Side-chain substitutions in a nanobody designed against ribosomal protein uL22

The starting design was a 124-residue nanobody (VHH) placed against helices and neighbouring loops of uL22, a large ribosomal subunit protein from Bdellovibrio bacteriovorus. All structures and outcomes here came from computational prediction and were not tested by experiment.

Target sequence: MEVKASLKYARVGAQKARLVADLVRGKDVNEAVKTLTFLNKKTAGMVKKLIESAVANAEYKKVMDVDSLYVKAIWVDQGPVLKRFRPRAQGRAFGVRKKTSHINVVLEEK

Starting nanobody sequence: QVQLQESGGGLVQAGGSLRLSCAASGRIDSARLMGWFRQAPGKEREFVAAVYLTFDIAYYADSVKGRFTISRDNAKNTVFLQMNSLKPEDTAVYYCAGIRARRRDFSPARVLYWGKGTQVTVSS

Predicted complex (target, then binder):
Amino acid sequence: MEVKASLKYARVGAQKARLVADLVRGKDVNEAVKTLTFLNKKTAGMVKKLIESAVANAEYKKVMDVDSLYVKAIWVDQGPVLKRFRPRAQGRAFGVRKKTSHINVVLEEK
Amino acid sequence: QVQLQESGGGLVQAGGSLRLSCAASGRIDSARLMGWFRQAPGKEREFVAAVYLTFDIAYYADSVKGRFTISRDNAKNTVFLQMNSLKPEDTAVYYCAGIRARRRDFSPARVLYWGKGTQVTVSS
Repeated sequence: MEVKASLKYARVGAQKARLVADLVRGKDVNEAVKTLTFLNKKTAGMVKKLIESAVANAEYKKVMDVDSLYVKAIWVDQGPVLKRFRPRAQGRAFGVRKKTSHINVVLEEK
Repeated sequence: QVQLQESGGGLVQAGGSLRLSCAASGRIDSARLMGWFRQAPGKEREFVAAVYLTFDIAYYADSVKGRFTISRDNAKNTVFLQMNSLKPEDTAVYYCAGIRARRRDFSPARVLYWGKGTQVTVSS
């Protein structure tokens, strides 16, 4: 029995997101959330919220035991690079690149 | 050693409201939920409500659904029970509990830590 969730267009580069994803792969959801909370980082907060949403979906169905859920798979796809320009007082504009990624999680009941 | 301290009990008229608080002193090892049980005179302790420490997922006994709301303050290891539309049948000693549930089994046997209890009396 599996539950899936995704965070599309996360404002974080794929490499940084993968480092956080690796910390929680294979952990039960309680340990995963504790680990991510302890890190106190923006990226960790994004992954934490993603896992929390997947757990909420599993509980809504009432066919899964929350205490048996673990992170079966978590992976990060590279998203588009968003280009932004910051106006300056002298009328010059500078390009700013904003990396995005897609973070995907699959929870399974053990 | 963990100690659970309840507050907020008292006497209230039927239809009224009370808010119970429970603060944990120390680490709550192995408990995954905090919640409330109650015991009326001559009866066994019964489950009232519980909430996960890590998730925004709460469970309620059927007898209190829609009237009671459990919440927590993550920063202070504190849980609250907002009790609305109180009935004389809600009269009991209310115990805070640290719980390790399996498959939504909230029997007293699953409680790892008990509070001292606070009296709630609902007059008709």

Residues are numbered sequentially along each chain, not by an antibody scheme. The binder's CDR2 supplied most of the interface. Its Phe55 lay across a partly hydrophobic helical patch, Thr54 hydrogen-bonded to target Asn30, Tyr52 rested on target Val66 and Asp67, and Ile57 and Tyr59 met target Glu59. On either side, Arg32 of CDR1 reached target Asn30 and Asp67, while Arg104 of CDR3 formed a salt bridge with target Glu59.

Each variant was made from, and compared with, the best design up to that point, called the parent sequence. All substitutions were in the binder.

Variant 1 combined R32F in CDR1 with F55L in CDR2. Arg32 had touched target Asn30 and Asp67, and Phe55 had covered target Val29, Asn30, Val33, Glu52, Val55 and Val66. With this pair, predicted binding got much worse, and the parent sequence stayed. The model could not place the nanobody reliably. Losing a positive charge beside an aspartate and shrinking a hydrophobic contact were both plausible causes.

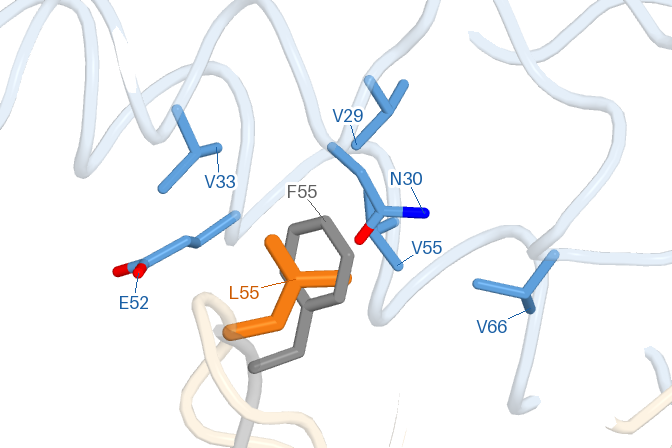
F55L is shown with target Val29, Asn30, Val33, Glu52, Val55 and Val66, with the old side chain gray, the new one orange and target residues blue. In every panel, a dashed line is a polar contact in that particular model; only those that persist from model to model count as bonds in the text.

Variant 2 made F55L alone, replacing the ring that spanned that same patch. Its affinity was estimated to be close to that of the parent sequence, and it was not adopted. Leu55 touched only target Asn30 and Val33, while binder Ile57 gained contact with target Val66. A smaller hydrophobic side chain apparently sufficed, which cast suspicion on R32F in the previous variant.

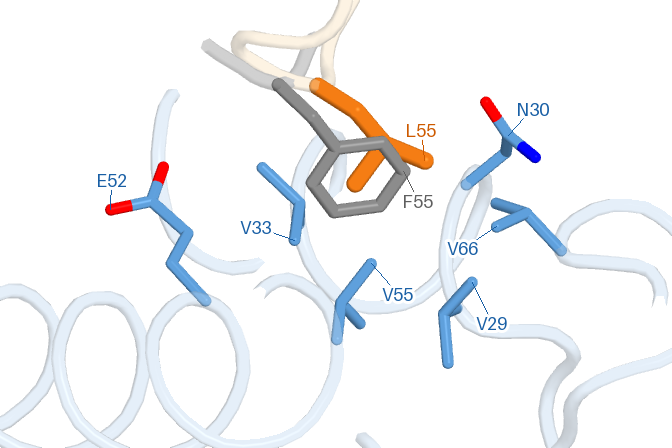
F55L is shown against target Val29, Asn30, Val33, Glu52, Val55 and Val66.

Variant 3 paired I57T in CDR2 with R104E in CDR3. Ile57 had rested against target Glu59, and Arg104 had formed a salt bridge with that glutamate while touching target Lys62. Predicted affinity was severely compromised, and the pair was dropped. No dependable binding geometry emerged. A glutamate facing target Glu59 would turn attraction into repulsion, although the smaller, more polar Thr57 may also have contributed.

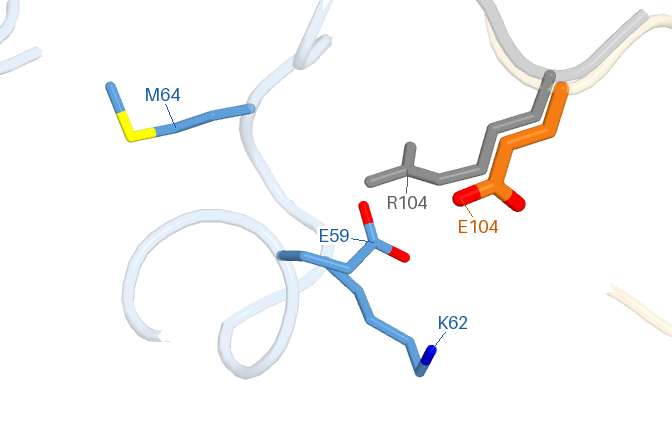
R104E is overlaid on the parent's pose, with target Glu59, Lys62 and Met64.

Variant 4 introduced R103N in CDR3, where the arginine had only grazed target Asp65 and Glu109. The substitution was expected to leave affinity intact, and the parent sequence was retained. Asn103 made a backbone hydrogen bond to target Asp65. Despite the nearby acidic residues, a positive charge here seemed to add little.

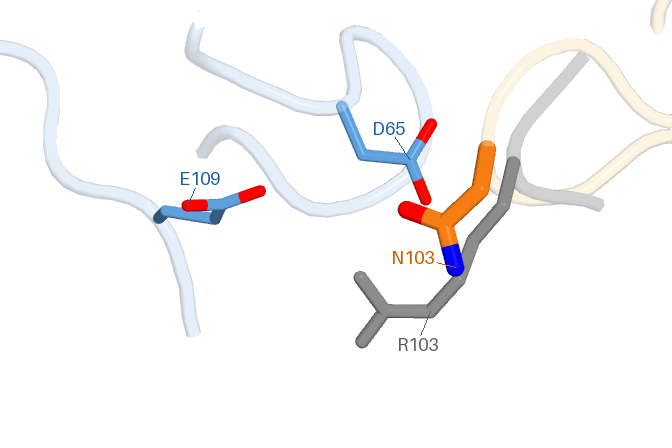
R103N is shown with target Asp65 and Glu109.

Variant 5 tested A58P, at a CDR2 position with no lasting target contact. According to the model, it likely had no effect on binding, and it was not kept. Pro58 also stayed clear of the target, though binder Thr54 picked up contact with target Val33. The backbone evidently tolerated proline's restricted geometry.

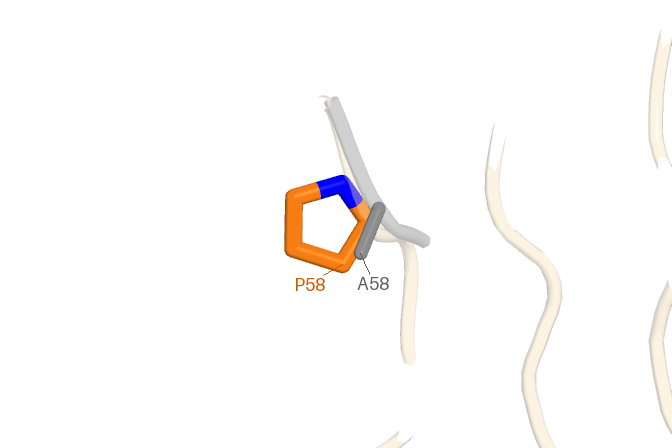
A58P is shown in close-up, with no target residue near enough to be drawn.

Variant 6 made T54V in CDR2, removing the threonine that hydrogen-bonded to target Asn30. Here predicted binding got better, and this became the parent sequence. Val54 nestled against target Val33 and Lys34, and binder Arg103 gained a backbone hydrogen bond to target Asp65. Valine has threonine's shape with a methyl in place of the hydroxyl. Nonpolar contact with the target's valine, and perhaps the lysine's carbon chain, probably outweighed the lost hydrogen bond.

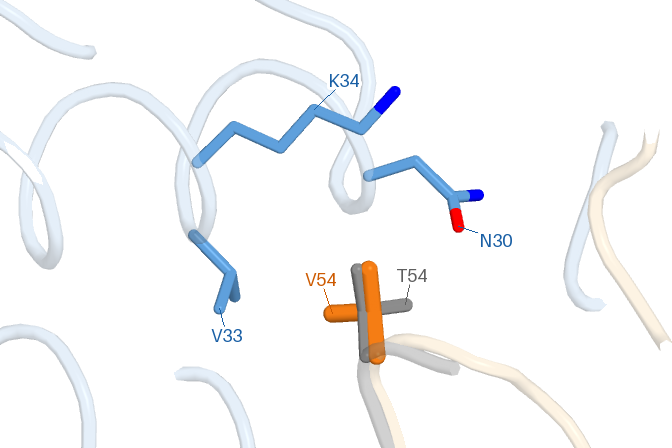
T54V is shown with target Asn30, Val33 and Lys34.

Variant 7 combined I28T in CDR1 with A101P in CDR3. Ile28 had made no consistent target contact, and Ala101 had just brushed target Asp67. Affinity was estimated to be similar to that of the parent sequence, so neither was kept. Thr28 remained off the interface, Pro101 settled against target Asp67, and binder Val54 added contact with target Asn30. These extra contacts apparently carried little weight.

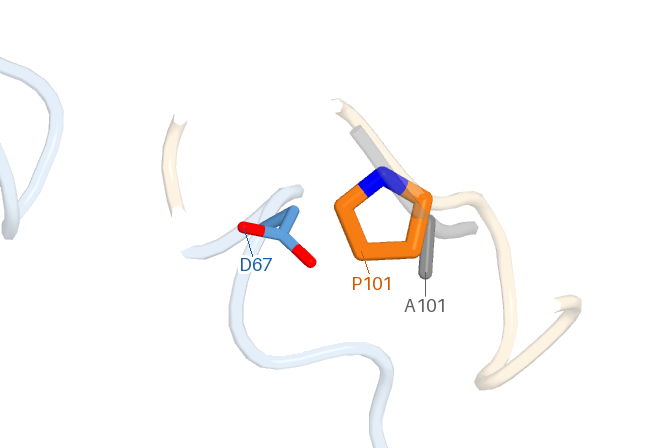
A101P is shown beside target Asp67.

Variant 8 brought together F55L, R103N and P108E. Phe55 had covered the patch around target Val29 and Val33, Arg103 had touched target Asp65 and made a backbone hydrogen bond to it, and Pro108 in CDR3 had no stable target contact. Predicted affinity was improved, and all three entered the parent sequence. Leu55 sat on target Val29 and Val33, Asn103 preserved the Asp65 contacts, and Glu108 stayed off the target. Binder Val54 also reached target Asn30, and binder Ile57 reached target Val66. F55L and R103N had each been neutral in the starting design, and P108E was never tried alone, so the gain could not be assigned to any one of them.

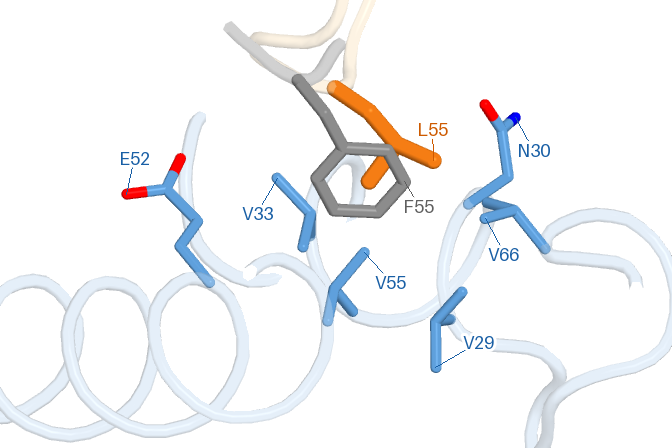
F55L is shown among target Val29, Asn30, Val33, Glu52, Val55 and Val66.

Variant 9 made R104A alone. In the parent sequence, Arg104 formed a salt bridge with target Glu59, hydrogen-bonded to the backbone of target Lys62 and Met64, and lay against Lys62 despite their like charges. The substitution was expected to lower affinity sharply and was discarded. The model no longer settled on a binding mode. Alanine offers neither charge nor side-chain hydrogen bonds, so this single change suggested that Arg104 anchored the interface.

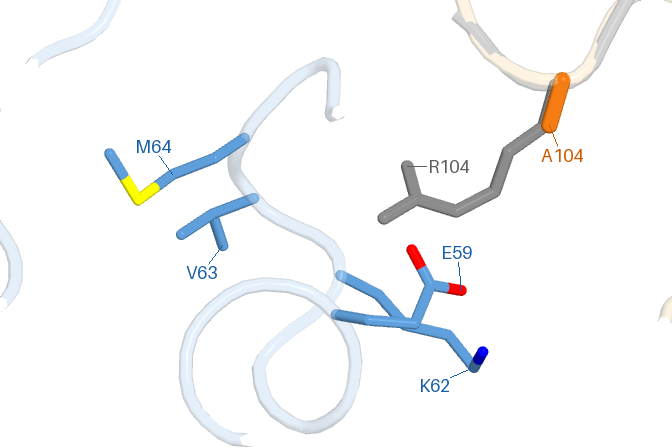
R104A is superposed on the parent's pose, with target Glu59, Lys62, Val63 and Met64.

Variant 10 paired L55N with R104T. Leu55 had contacted target Val29 and Val33, and Arg104 had linked target Glu59 with the adjacent loop backbone. From what the model said, the pair likely diminished binding greatly, and it was not kept. The nanobody's placement was uncertain. Losing Arg104 could have explained this by itself, so the cost of putting polar asparagine against the target's valines remained unknown.

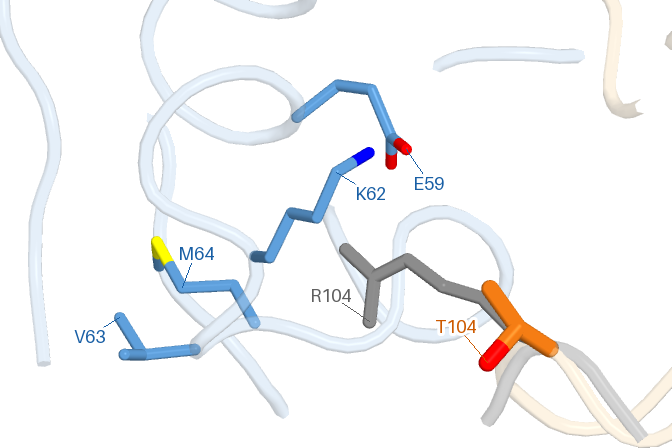
R104T is laid over the parent's pose, with target Glu59, Lys62, Val63 and Met64.

Variant 11 combined I57R with N103R. Ile57 had lain against target Glu59 and Val66, and Asn103 had held its backbone hydrogen bond to target Asp65. For this pair, predicted binding got far worse, leaving the parent sequence unchanged. Arg57 touched target Ala56 and formed a salt bridge with target Glu59, while binder Arg104 lost its own bridge to Glu59 and its contact with target Lys62. Arg103 paired with target Glu109, and binder Asp56 came near the like-charged target Glu52. Since earlier parents had tolerated Arg103, the likelier problem was Arg57 competing with Arg104 for the same glutamate.

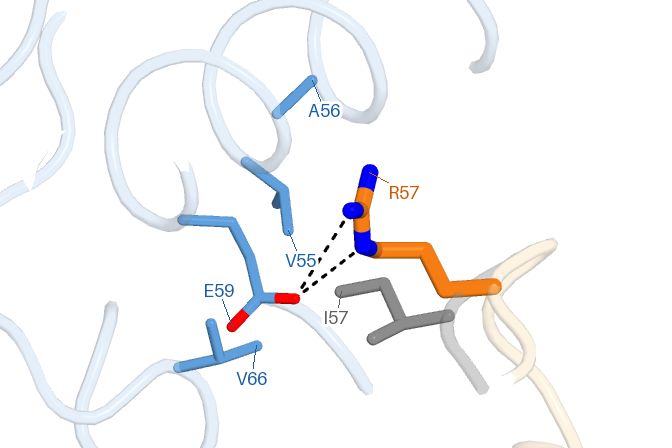
I57R is shown with target Val55, Ala56, Glu59 and Val66.

Variant 12 introduced D56P and I57L in CDR2. Asp56 had no persistent target contact, and Ile57 had touched target Glu59 and Val66. Affinity was estimated to be higher than that of the parent sequence, and both substitutions were carried forward. Pro56 rested against target Glu52, while Leu57 kept the isoleucine's partners. Removing a negative charge near Glu52, stiffening the loop or fitting the leucine more snugly could each have helped; this variant did not separate them.

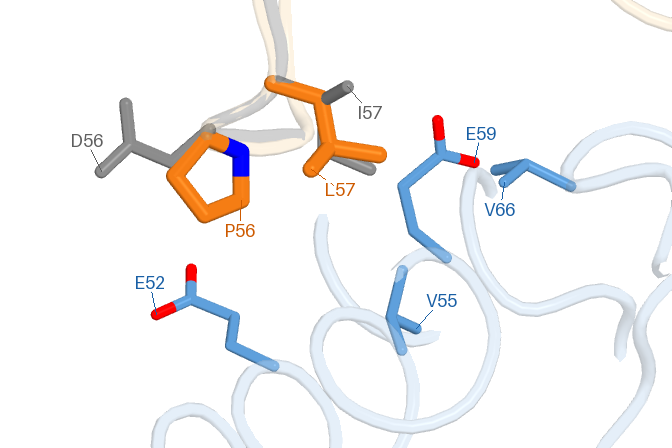
D56P and I57L are shown with target Glu52, Val55, Glu59 and Val66.

Variant 13 combined Y52R, V54I and N103R. Tyr52 had touched and hydrogen-bonded to target Asp67, Val54 had contacted target Asn30, Val33 and Lys34, and Asn103 had made its backbone hydrogen bond to target Asp65. Predicted affinity was compromised, and none was adopted. Arg52 touched target Val66 and formed a salt bridge with Asp67, Ile54 kept the valine's partners, and Arg103 touched Asp65 without the hydrogen bond. Binder Arg32 lost a salt bridge it had by then formed with target Asp28, and binder Leu57 left target Val66. The new charge pair may have disturbed its neighbours, but no substitution was isolated.

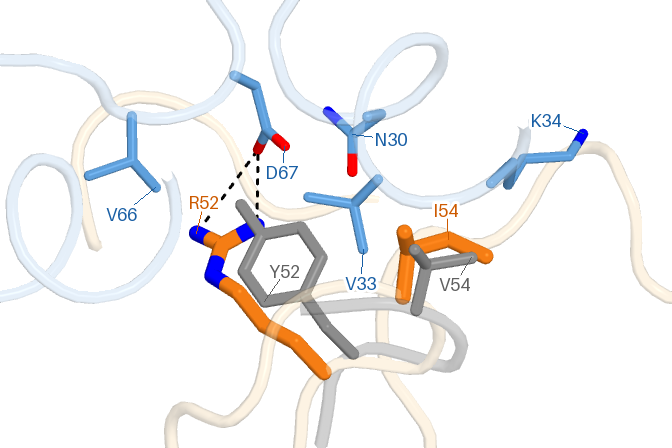
Y52R and V54I are shown with target Asn30, Val33, Lys34, Val66 and Asp67.

Variant 14 made D29Q and R32S in CDR1. Asp29 had formed a salt bridge with target Lys34, while Arg32 had bridged target Asp28 and Asp67 and touched target Asn30. The pair was expected to lower affinity substantially and was set aside. Gln29 made no sustained contact, Ser32 scarcely reached Asp67, and binder Leu55 shifted from target Val29 to target Val55. The loss of CDR1's charge pairing was the probable cause, though each position's share was unclear.

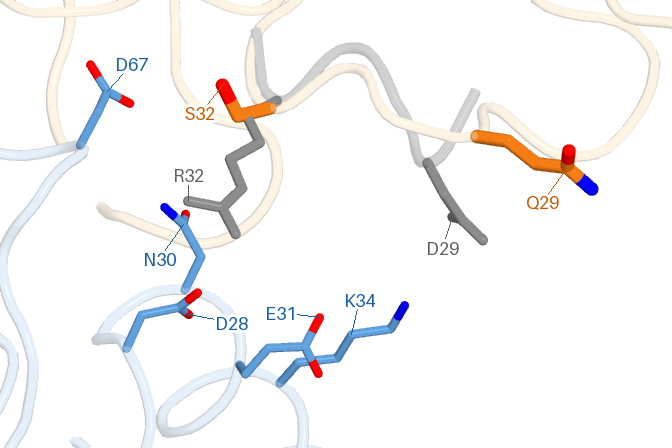
D29Q and R32S are shown with target Asp28, Asn30, Glu31, Lys34 and Asp67.

Variant 15 paired R32Y with N103G. Arg32 had formed salt bridges with target Asp28 and Asp67, and Asn103 had lain against target Asp65 with a backbone hydrogen bond. By the model's account, the pair likely weakened binding greatly, so the parent sequence stood. Tyr32 touched target Asn30 and Asp67 but could not form salt bridges. Gly103 kept the backbone hydrogen bond, and binder Leu55 traded target Val29 for Asn30. Bulk seemed a poor replacement for charge at position 32, although glycine's flexibility may also have cost something.

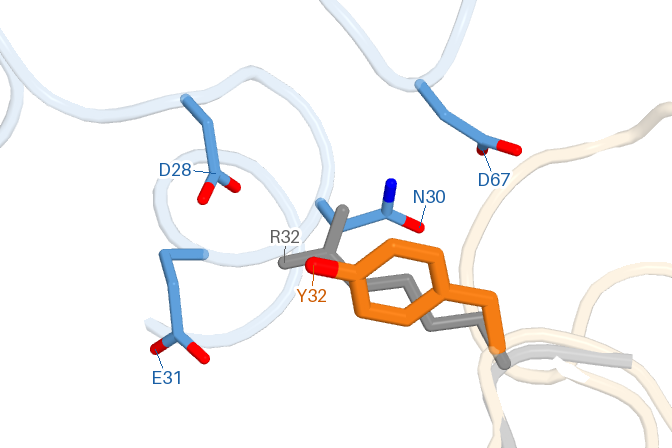
R32Y is shown with target Asp28, Asn30, Glu31 and Asp67.

Variant 16 made Y59F in CDR2, where the tyrosine both touched and hydrogen-bonded to target Glu59. With this substitution, predicted binding got worse, and the tyrosine was retained. Phe59 still lay against the glutamate but made no hydrogen bond. Because only a hydroxyl had been removed, that bond was very likely contributing.

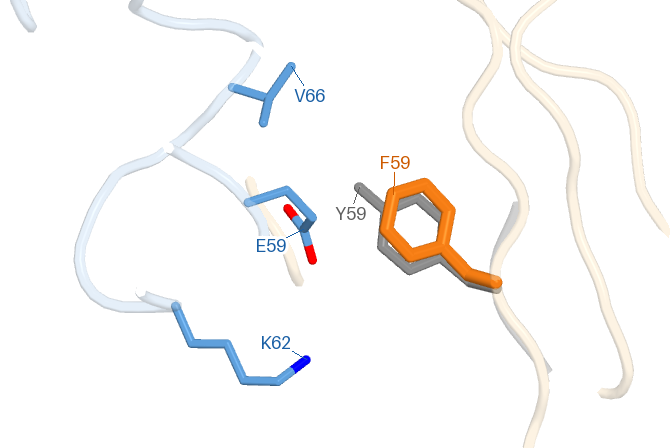
Y59F is shown with target Glu59, Lys62 and Val66.

Variant 17 combined Y52H, A101L and R102S. Tyr52 had rested on and hydrogen-bonded to target Asp67, while in CDR3 Ala101 and Arg102 had only skimmed target Asp67 and Asp65, respectively. Affinity was estimated to be far below that of the parent sequence, and the variant was dropped. His52 kept the hydrogen bond but not the packing, Leu101 made no lasting contact, and Ser102 grazed Asp67. Binder Arg32 lost target Asp28 and Asn30, and binder Tyr59 lost its hydrogen bond to target Glu59. The interface appeared to loosen broadly, with no single identifiable cause.

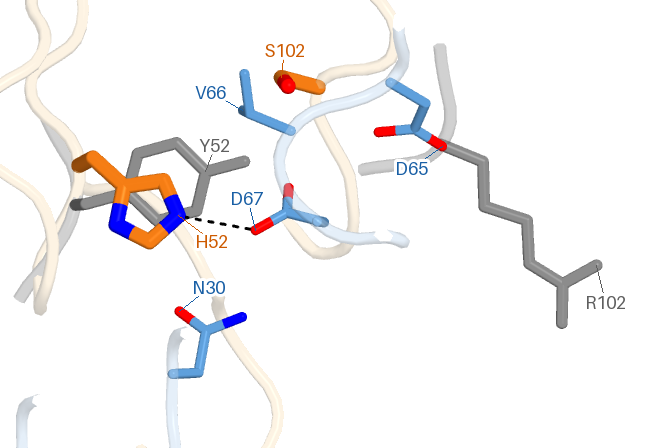
Y52H and R102S are shown with target Asn30, Asp65, Val66 and Asp67.

Variant 18 paired R32I with R104K. Arg32 had bridged target Asp28 and Asp67, and Arg104 had engaged target Glu59 and the backbone of target Lys62 and Met64. Predicted affinity was heavily compromised, and neither was kept. Ile32 had no steady partner, and binder Leu55 slid from target Val29 toward target Asn30 and Val55. Lys104 preserved the salt bridge but lost the backbone hydrogen bonds, probably because lysine lacks arginine's broad array of donors. The accompanying loss of Arg32 left lysine's own cost uncertain.

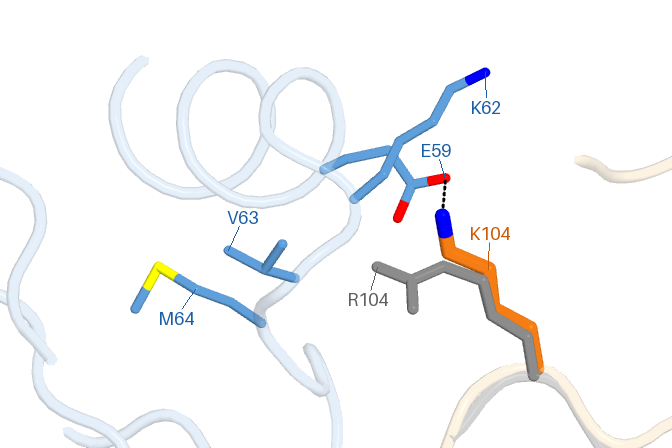
R104K is shown with target Glu59, Lys62, Val63 and Met64.

The best design overall was variant 12, carrying T54V, F55L, D56P, I57L, R103N and P108E. It was predicted to bind far better than the starting design, with a confidently modelled interface.

Final nanobody sequence: QVQLQESGGGLVQAGGSLRLSCAASGRIDSARLMGWFRQAPGKEREFVAAVYLVLPLAYYADSVKGRFTISRDNAKNTVFLQMNSLKPEDTAVYYCAGIRARNRDFSEARVLYWGKGTQVTVSS

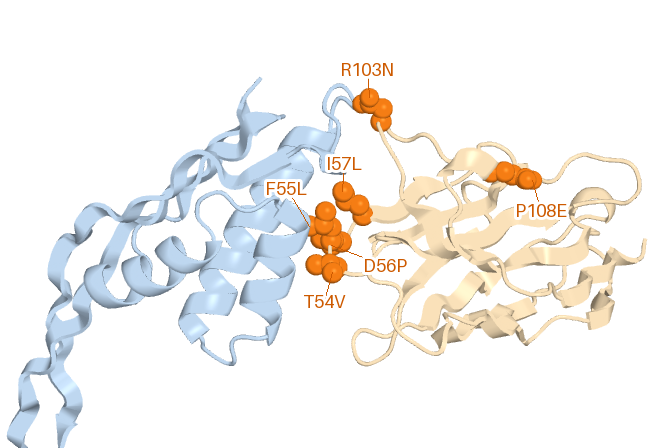
The whole final complex is shown with the target pale blue, the binder pale orange and side chains that differ from the start as orange spheres.

For this target, the predictions favored a nonpolar CDR2 centre flanked by charged and hydrogen-bonding residues. In the centre, binder Val54 and Leu55 covered the region around target Val29 and Val33, Pro56 met target Glu52, and Leu57 reached target Glu59 and Val66. Valine was preferred to threonine at position 54, and position 55 accepted either leucine or phenylalanine.

Around that centre, the predictions favored arginine at binder position 104, to engage both target Glu59 and the loop backbone, and tyrosine at 59, to hydrogen-bond to the same glutamate. They also supported Arg32 facing target Asp28 and Asp67, Tyr52 on target Asp67, and Asp29 opposite target Lys34, although these three were only ever changed alongside other positions. Position 103 did not need a positive charge, and asparagine served there.

The predictions argued against replacing Arg32 or Arg104, removing the Tyr59 hydroxyl, or placing a rival arginine at position 57. New salt bridges brought no predicted benefit in variants that also lost established ones.